User: What chemical problem does this site pose? The target is a gammaproteobacterial Cof subfamily protein of the haloacid dehalogenase superfamily, and the binder is a 68-residue minibinder.

Target sequence: MYQLLALDLDGTSLKSDFTISPVLVDTVRVLSRSIPVLIVTGRHHTAAGPYYRELGLTTPAICCNGTYVYDYHQRAVLHHNAIEKSKAVQFLQLAEARHLKIVVYLQDAMLYSSERPVMHVARLAQWAEGFAGEVKPIIRQVDDFATEVDAAKHIWKFVVEGDEVDEFAQLPFIREHFTGEKSWSNRIDFASIGNTKGSALAELIKQKGIAAENVVAVGDHHNDISMLKMVGMGVAMKNADAGLKGHAKIITRNDNDNDHGVAELLYTLFPEYLKSSHPLGGQ

Starting binder: MTREEIEKKLEEMKKEMEEKYGDKVSIKVKASEENKKEVLKILKENPEEFEILEVEENFIVVVLRKKK

Computed backbone of the complex, before any changes:
Amino acid sequence: MYQLLALDLDGTSLKSDFTISPVLVDTVRVLSRSIPVLIVTGRHHTAAGPYYRELGLTTPAICCNGTYVYDYHQRAVLHHNAIEKSKAVQFLQLAEARHLKIVVYLQDAMLYSSERPVMHVARLAQWAEGFAGEVKPIIRQVDDFATEVDAAKHIWKFVVEGDEVDEFAQLPFIREHFTGEKSWSNRIDFASIGNTKGSALAELIKQKGIAAENVVAVGDHHNDISMLKMVGMGVAMKNADAGLKGHAKIITRNDNDNDHGVAELLYTLFPEYLKSSHPLGGQ
Amino acid sequence: MTREEIEKKLEEMKKEMEEKYGDKVSIKVKASEENKKEVLKILKENPEEFEILEVEENFIVVVLRKKK
Repeated sequence: MYQLLALDLDGTSLKSDFTISPVLVDTVRVLSRSIPVLIVTGRHHTAAGPYYRELGLTTPAICCNGTYVYDYHQRAVLHHNAIEKSKAVQFLQLAEARHLKIVVYLQDAMLYSSERPVMHVARLAQWAEGFAGEVKPIIRQVDDFATEVDAAKHIWKFVVEGDEVDEFAQLPFIREHFTGEKSWSNRIDFASIGNTKGSALAELIKQKGIAAENVVAVGDHHNDISMLKMVGMGVAMKNADAGLKGHAKIITRNDNDNDHGVAELLYTLFPEYLKSSHPLGGQ
Repeated sequence: MTREEIEKKLEEMKKEMEEKYGDKVSIKVKASEENKKEVLKILKENPEEFEILEVEENFIVVVLRKKK
């Protein structure tokens, strides 16, 4: 009997237009009254926050691919493996010397340069304008990353974009101290070594006294491999990478753009909590 | 593996997956380099039971069709 659901956001719970289907929202809201439902995402907690609220979750979220765990109710980081400040300073020096485009993920904000705007940030900022007030993701332009990094409490990750990013990732210092996760053809996310969705999820379920065999995890991308391999029921989306599908126990019938994508499978996996209490979702 | 052994394994998988998940999943059929062509051939010969969605290096993704 499954006791916990771990959901990826982009490519899994989110449609390509960055919305969640009403069917999935309703299904998750019902399920989360009975069992823990966790967001496990590459996103900063301020960029995951609108979805966390929409899904009606009460659990901490695993953010930045396992770099930290954020509690939305306490508005606090529960634990983390942030980039050490000295390594972050050297990372910046290496990237800026190569004129690479950078986004810096800090404790409470995502930062980009007005001089060298990242195309990803323009899309993220446009998306963020669809939210208001306290749920709006925090994205700030800065003139000087070094000053911000020096003053920061936590540095979660760097996003680096450019034609030379693959060569940058191969620099000895970068390979030794950072894990790179490709997020687009010319864009890599860099975080401290050892941070995975799987390792963060394993720690959280251990603290809850839940055996990995009783966990369902759903994902779509290679950064989800660690958690799908670790849980008793690893689910890959129809739209997932072939590599992830190779590690999944089952694959969804429909992709993330289908209104019933993940939701219809949840009724099969969690029948104890979803059947007669939701007449439309039960059928 | 013989063709008969492959057919038996496919039938066992079909029954198990239908009972557990119905029509909510695509099924990952294991296919080694050595038996992949025979597995594909069997799946293609039974289009009323299987719809092939993807052919990958070490597995084939299929949908089980309902008999009625």

Model: The site mixes exposed backbone, hydrophobic side chains such as Ile250 and Ile251, and charged ones such as Lys245 and Arg253. A binder has to cover the greasy parts while giving polar groups partners to replace the water they lose. Every structure and outcome here comes from prediction, not measurement.

User: What does K24E do to the binder?

Model: It ranks far lower than the start, which remains the current lead. Binder Lys24, in a loop, pairs its backbone with target Arg253 and lies against Glu264 and Leu265. With glutamate, no reliable binding arrangement emerges, perhaps because it brings a negative charge up to Glu264.

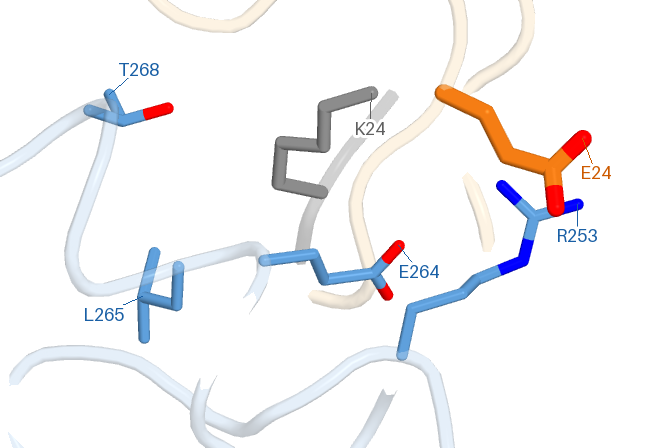
K24E overlaid on the starting pose near target Arg253, Glu264 and Leu265, with the old side chain gray, the new one orange and target residues blue. The close-ups each come from a single predicted structure, whose polar contacts are dashed; only those that persist from model to model count as bonds in the text.

User: And M13L?

Model: This design ranks better and becomes the current lead. Neither methionine nor leucine at this spot in the binder's first helix makes lasting contact with the target, so contacts don't explain the gain. Leucine might suit the binder's own fold.

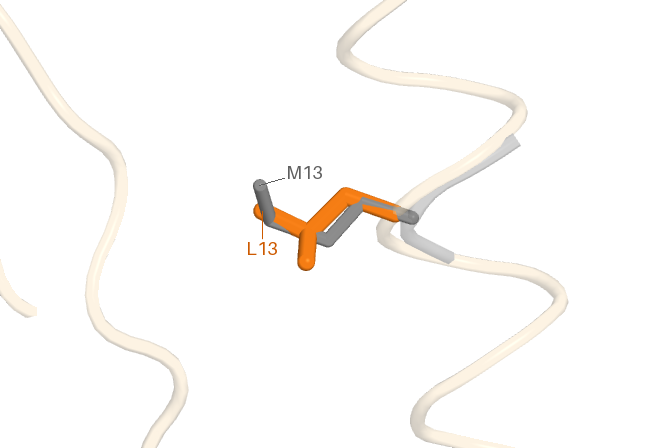
M13L, with no target residue near enough to draw.

User: What about D23N together with V63A?

Model: The modelled interaction gets stronger, and both mutations carry forward. Before, binder loop residue Asp23 has a backbone hydrogen bond with target Arg253, and Val63 in the third strand rests against that arginine. Asn23 and Ala63 only graze it. Meanwhile, binder Lys24 gains a hydrogen bond to target Thr268 and loses contact with Leu265. The loop may be settling differently, but neither mutation can be credited alone.

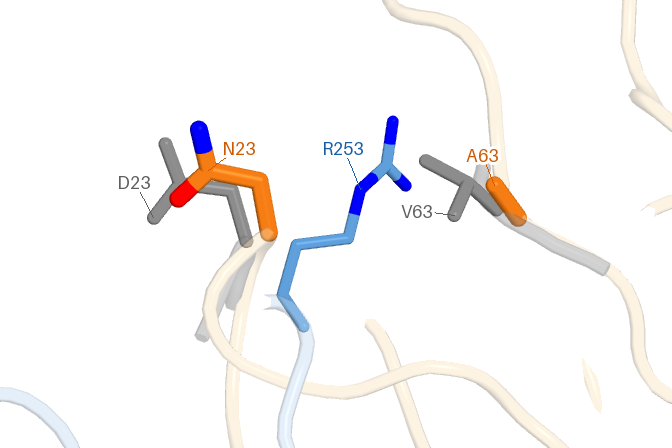
D23N and V63A beside target Arg253.

User: How does K28F fare?

Model: It is expected to be a much weaker binder than the current lead. From the binder's first strand, Lys28 hydrogen-bonds to the backbone of target Lys245, Gly246 and Ala248, where a helix gives way to a loop. Phenylalanine gives no dependable complex, plausibly because its ring offers those carbonyls neither a donor nor a positive charge.

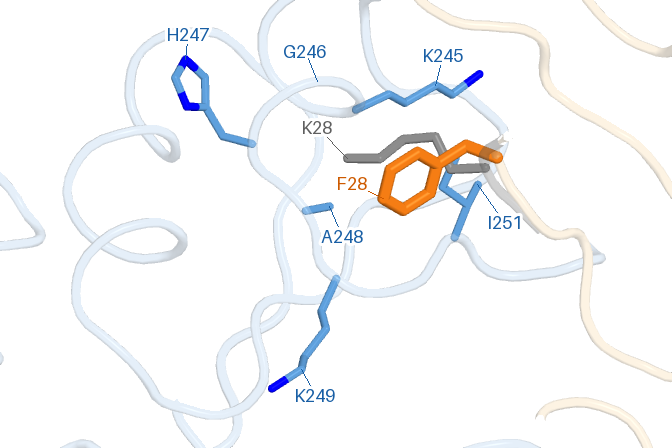
K28F overlaid on the lead's pose near target Lys245, Gly246 and Ala248.

User: Suppose S26W is combined with F59E.

Model: The pair ranks far worse and is dropped. Binder loop residue Ser26 touches target Ile251 and pairs with its backbone, while Phe59 in the third strand covers target Lys245 and Gly246. The variant has no convincing placement. Tryptophan might crowd the loop, or glutamate might be a poor substitute for the ring; this design cannot separate the two.

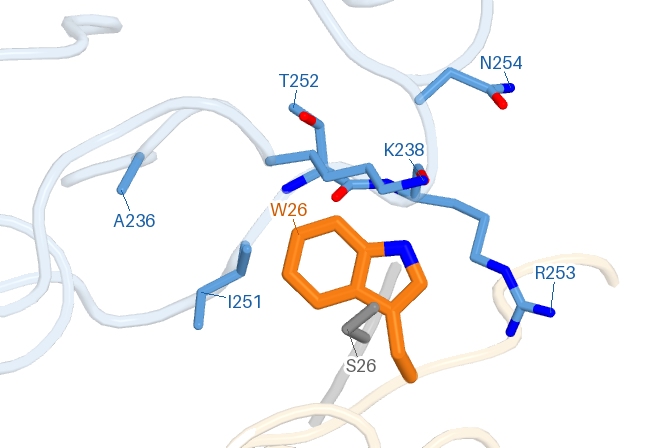
S26W overlaid on the lead's pose near target Lys238, Ile251 and Arg253.

User: And S26L with K28E?

Model: The modelled interaction gets much weaker, so the current lead stays. Neither Ser26's pairing with target Ile251 nor Lys28's hydrogen bonds can be traced in the uncertain complex. Glutamate would point negative charge at the target's carbonyl oxygens, which makes it a suspect, though leucine's part is unresolved here.

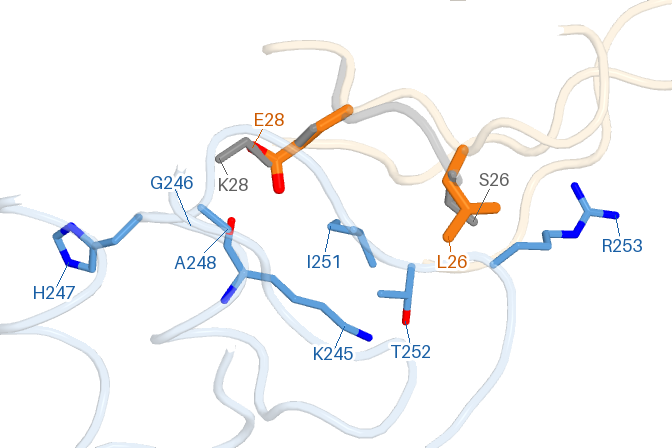
S26L and K28E overlaid on the lead's pose near target Lys245, Gly246, Ala248 and Ile251.

User: What happens with M17G and Y21S?

Model: This design ranks much lower and is set aside. Both positions are in the binder's first helix, where Met17 brushes target Ile250 and Tyr21 sits against it. The smaller residues yield no trustworthy docking. They would remove hydrophobic cover, and glycine could also loosen the helix.

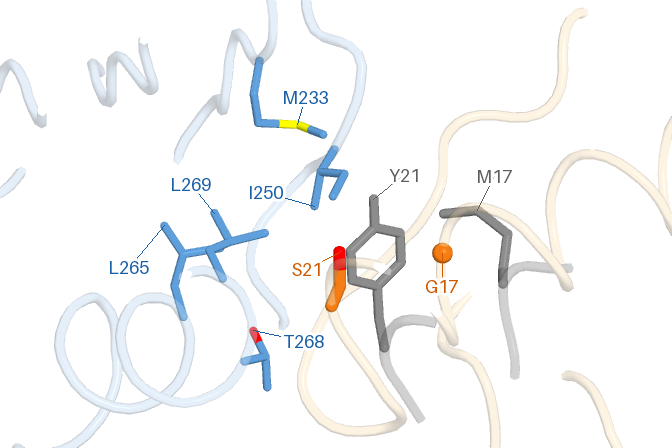
M17G and Y21S near target Met233, Ile250 and Leu265.

User: What about Y21Q alone?

Model: It ranks far worse than the current lead. Tyrosine's contact with target Ile250 gives way to an unresolved binding position. Glutamine is polar and flexible, so I infer that this hydrophobic patch prefers the broad face of a ring.

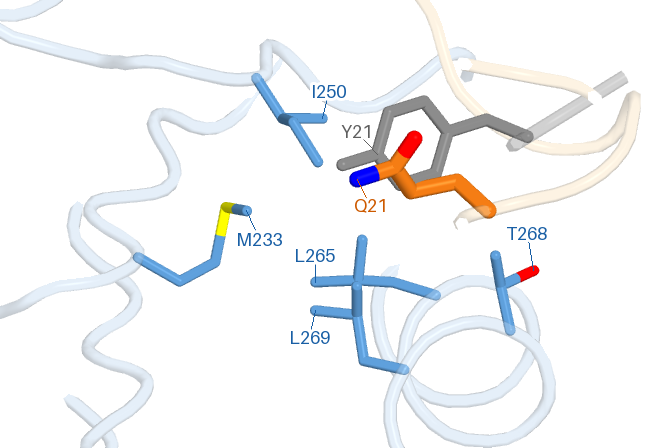
Y21Q near target Ile250, Leu265 and Leu269.

User: How does F59K compare?

Model: A much weaker binder is expected, and the mutation is not kept. Phe59 lies over target Lys245 and Gly246, whereas the lysine variant finds no settled position. Glycine leaves the helix surface open for a flat ring, which lysine probably covers poorly while also bringing like charges together.

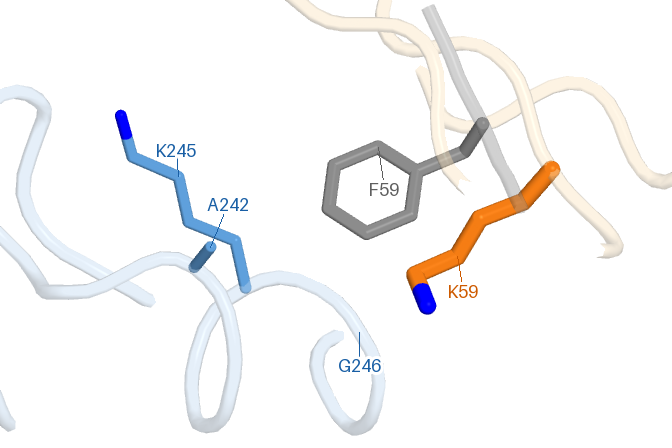
F59K near target Ala242, Lys245 and Gly246.

User: What comes of K28N plus E51N?

Model: Together they rank far lower, leaving the current lead in place. Asn28 still hydrogen-bonds to the backbone of target Lys245, Gly246 and Ala248, while Asn51, in the second strand, gives up glutamate's faint contact with target Arg253. Binder Asn23 gains a backbone hydrogen bond with Arg253, and binder Lys30 bonds to the Gly246 backbone. However, binder Tyr21 leaves Ile250, and binder Lys24 loses both its pairing with Arg253 and its contact with Glu264. The shorter, neutral Asn28 may hold its partners at the cost of shifting the binder, though E51N could contribute.

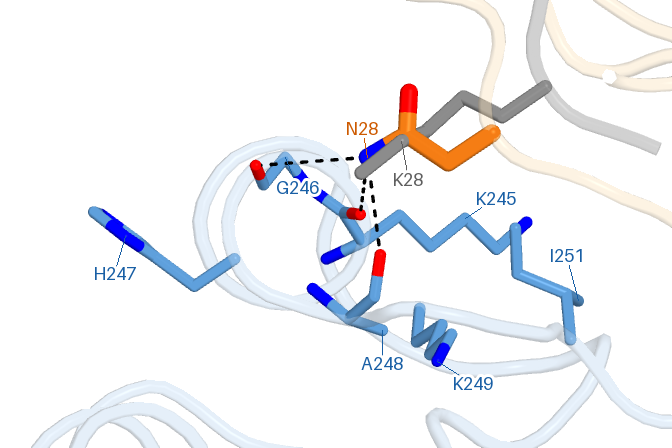
K28N near target Lys245, Gly246 and Ala248.

User: And V55T?

Model: It ranks worse and is left out. Neither residue at this second-strand position consistently reaches the target, yet binder Lys24 loses its hydrogen bond to target Thr268. Any effect is presumably indirect, and the contacts don't show how it arises.

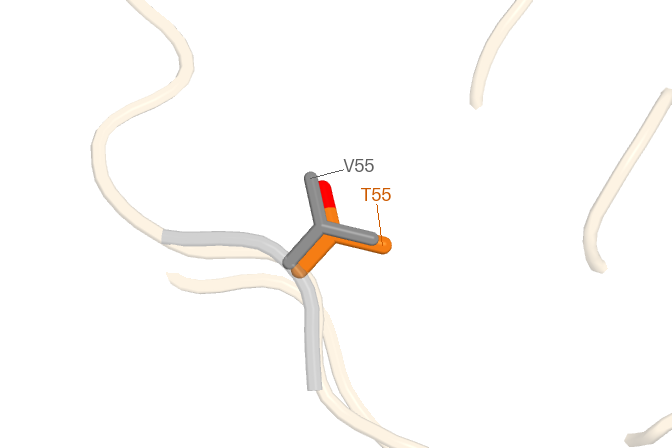
V55T, with no target residue within drawing range.

User: What about K28L with A63R?

Model: The modelled interaction becomes far weaker, and neither mutation is kept. The lead has Lys28 bonded to the target backbone and Ala63 just reaching target Arg253; the variant has no well-defined complex. Leucine's side chain cannot hydrogen-bond, and arginine could repel Arg253, so either may be responsible.

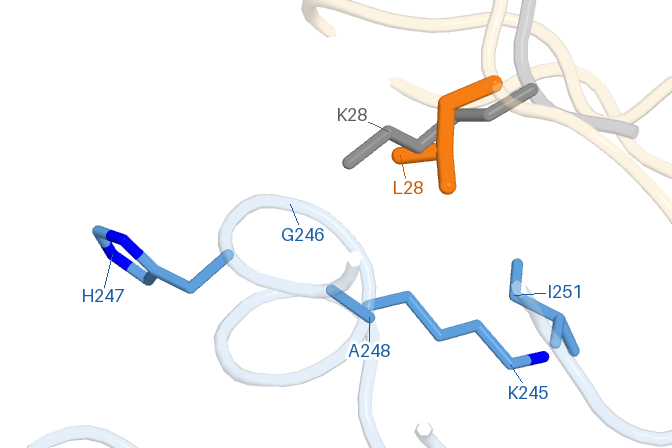
K28L near target Lys245, Gly246, Ala248 and Ile251.

User: What does S26L do by itself?

Model: It is expected to be a stronger binder and takes over as the current lead. Leu26 keeps serine's backbone pairing and contact with target Ile251, and also reaches Lys238 and Arg253. It likely benefits from nestling between isoleucine and the hydrocarbon stems of those charged residues. Binder Lys24 also regains target Leu265 and hydrogen-bonds to the Glu264 backbone. This points to K28E as the liability in the earlier combination.

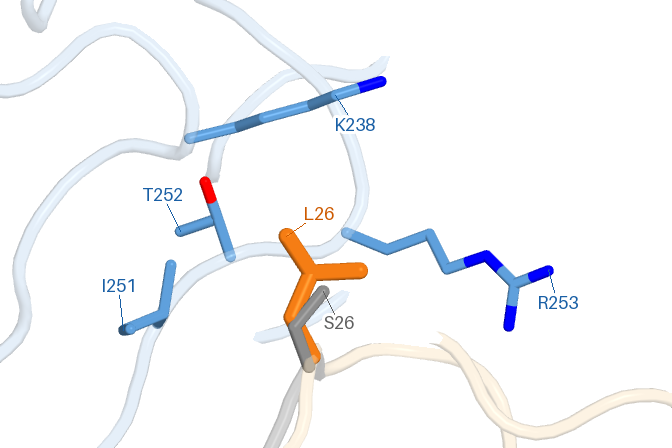
S26L among target Lys238, Ile251, Thr252 and Arg253.

User: And E45K?

Model: The ranking is essentially unchanged, so the current lead keeps Glu45. This position in the binder's second helix stays clear of the target with either charge. Binder Lys24 loses its hydrogen bond to the target Glu264 backbone, at little apparent cost.

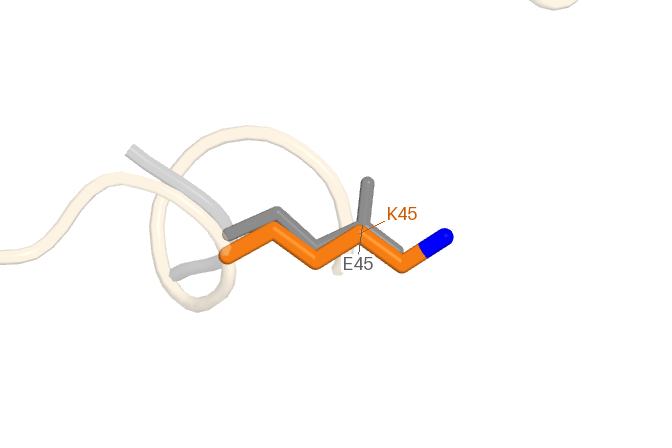
E45K, with no target residue close enough to show.

User: How about F59P?

Model: That design ranks much worse and is discarded. In the current lead, Phe59 spans target Ala242, Lys245 and Gly246, but with proline the binder cannot be placed reliably. As with the other replacements here, losing the ring is a likely cause, and proline may also disrupt the strand.

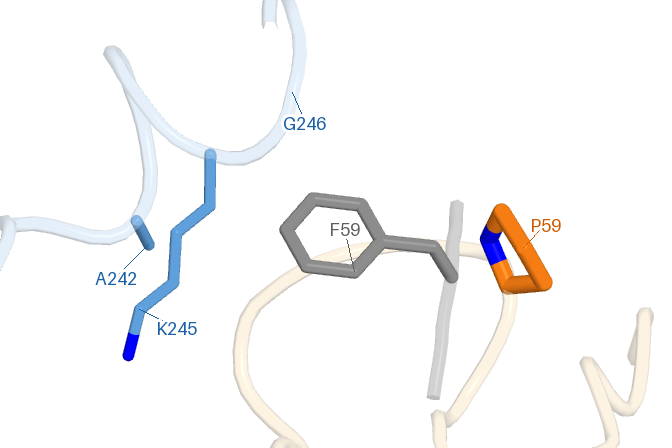
F59P overlaid on the lead's pose near target Ala242, Lys245 and Gly246.

User: What does E54H do?

Model: It ranks far lower than the current lead. Glu54, in the binder's second strand, lies against target Lys245 and forms a salt bridge with it; histidine makes only a hydrogen bond. Binder Asn23 gains a backbone hydrogen bond with Arg253, but binder Lys24 loses its hydrogen bonds to Glu264 and Thr268 and its contact with Leu265. The charge pair may help position the whole interface.

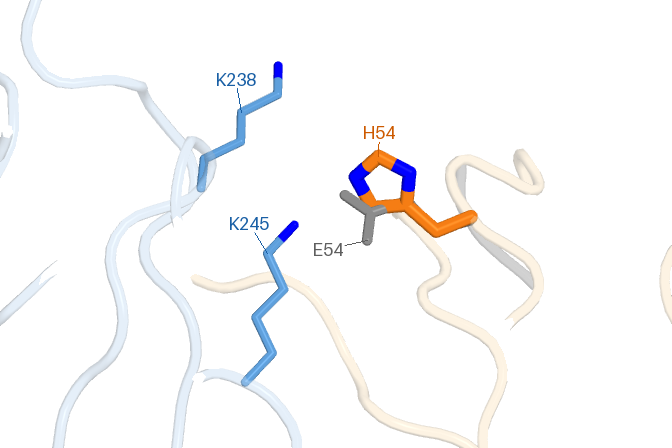
E54H near target Lys238 and Lys245.

User: Which design is best overall?

Model: The one carrying M13L, D23N, S26L and V63A. It ranks far higher than the start, and its interface is predicted with confidence.

Final binder: MTREEIEKKLEELKKEMEEKYGNKVLIKVKASEENKKEVLKILKENPEEFEILEVEENFIVVALRKKK

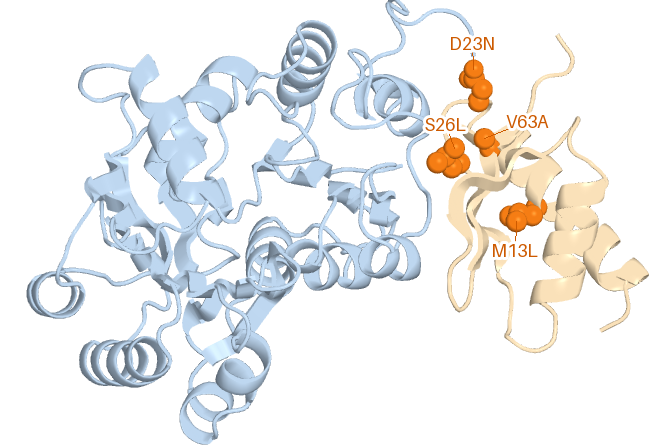
The final complex, with the target pale blue, the binder pale orange and side chains that differ from the start as orange spheres.

User: So what does this target want from a binder?

Model: The predictions favor a binder loop that pairs its backbone with the target, position 24 with Arg253 and position 26 with Ile251. Lysine suits 24, beside target Glu264 and Thr268, and leucine improves on serine at 26. Binder Val25 and Val61 add hydrophobic contact, though neither is varied here.

Around that loop, they favor aromatic rings at 21, over target Ile250, and at 59, over Ala242, Lys245 and Gly246. They also favor lysine at 28 for the exposed target carbonyls, and glutamate at 54 for target Lys245.

They argue against an acid at 24, polar replacements for either ring, proline at 59, and giving up the charge at 28 or 54. Even positions away from the target deserve care, with leucine preferred to methionine at 13 and valine to threonine at 55.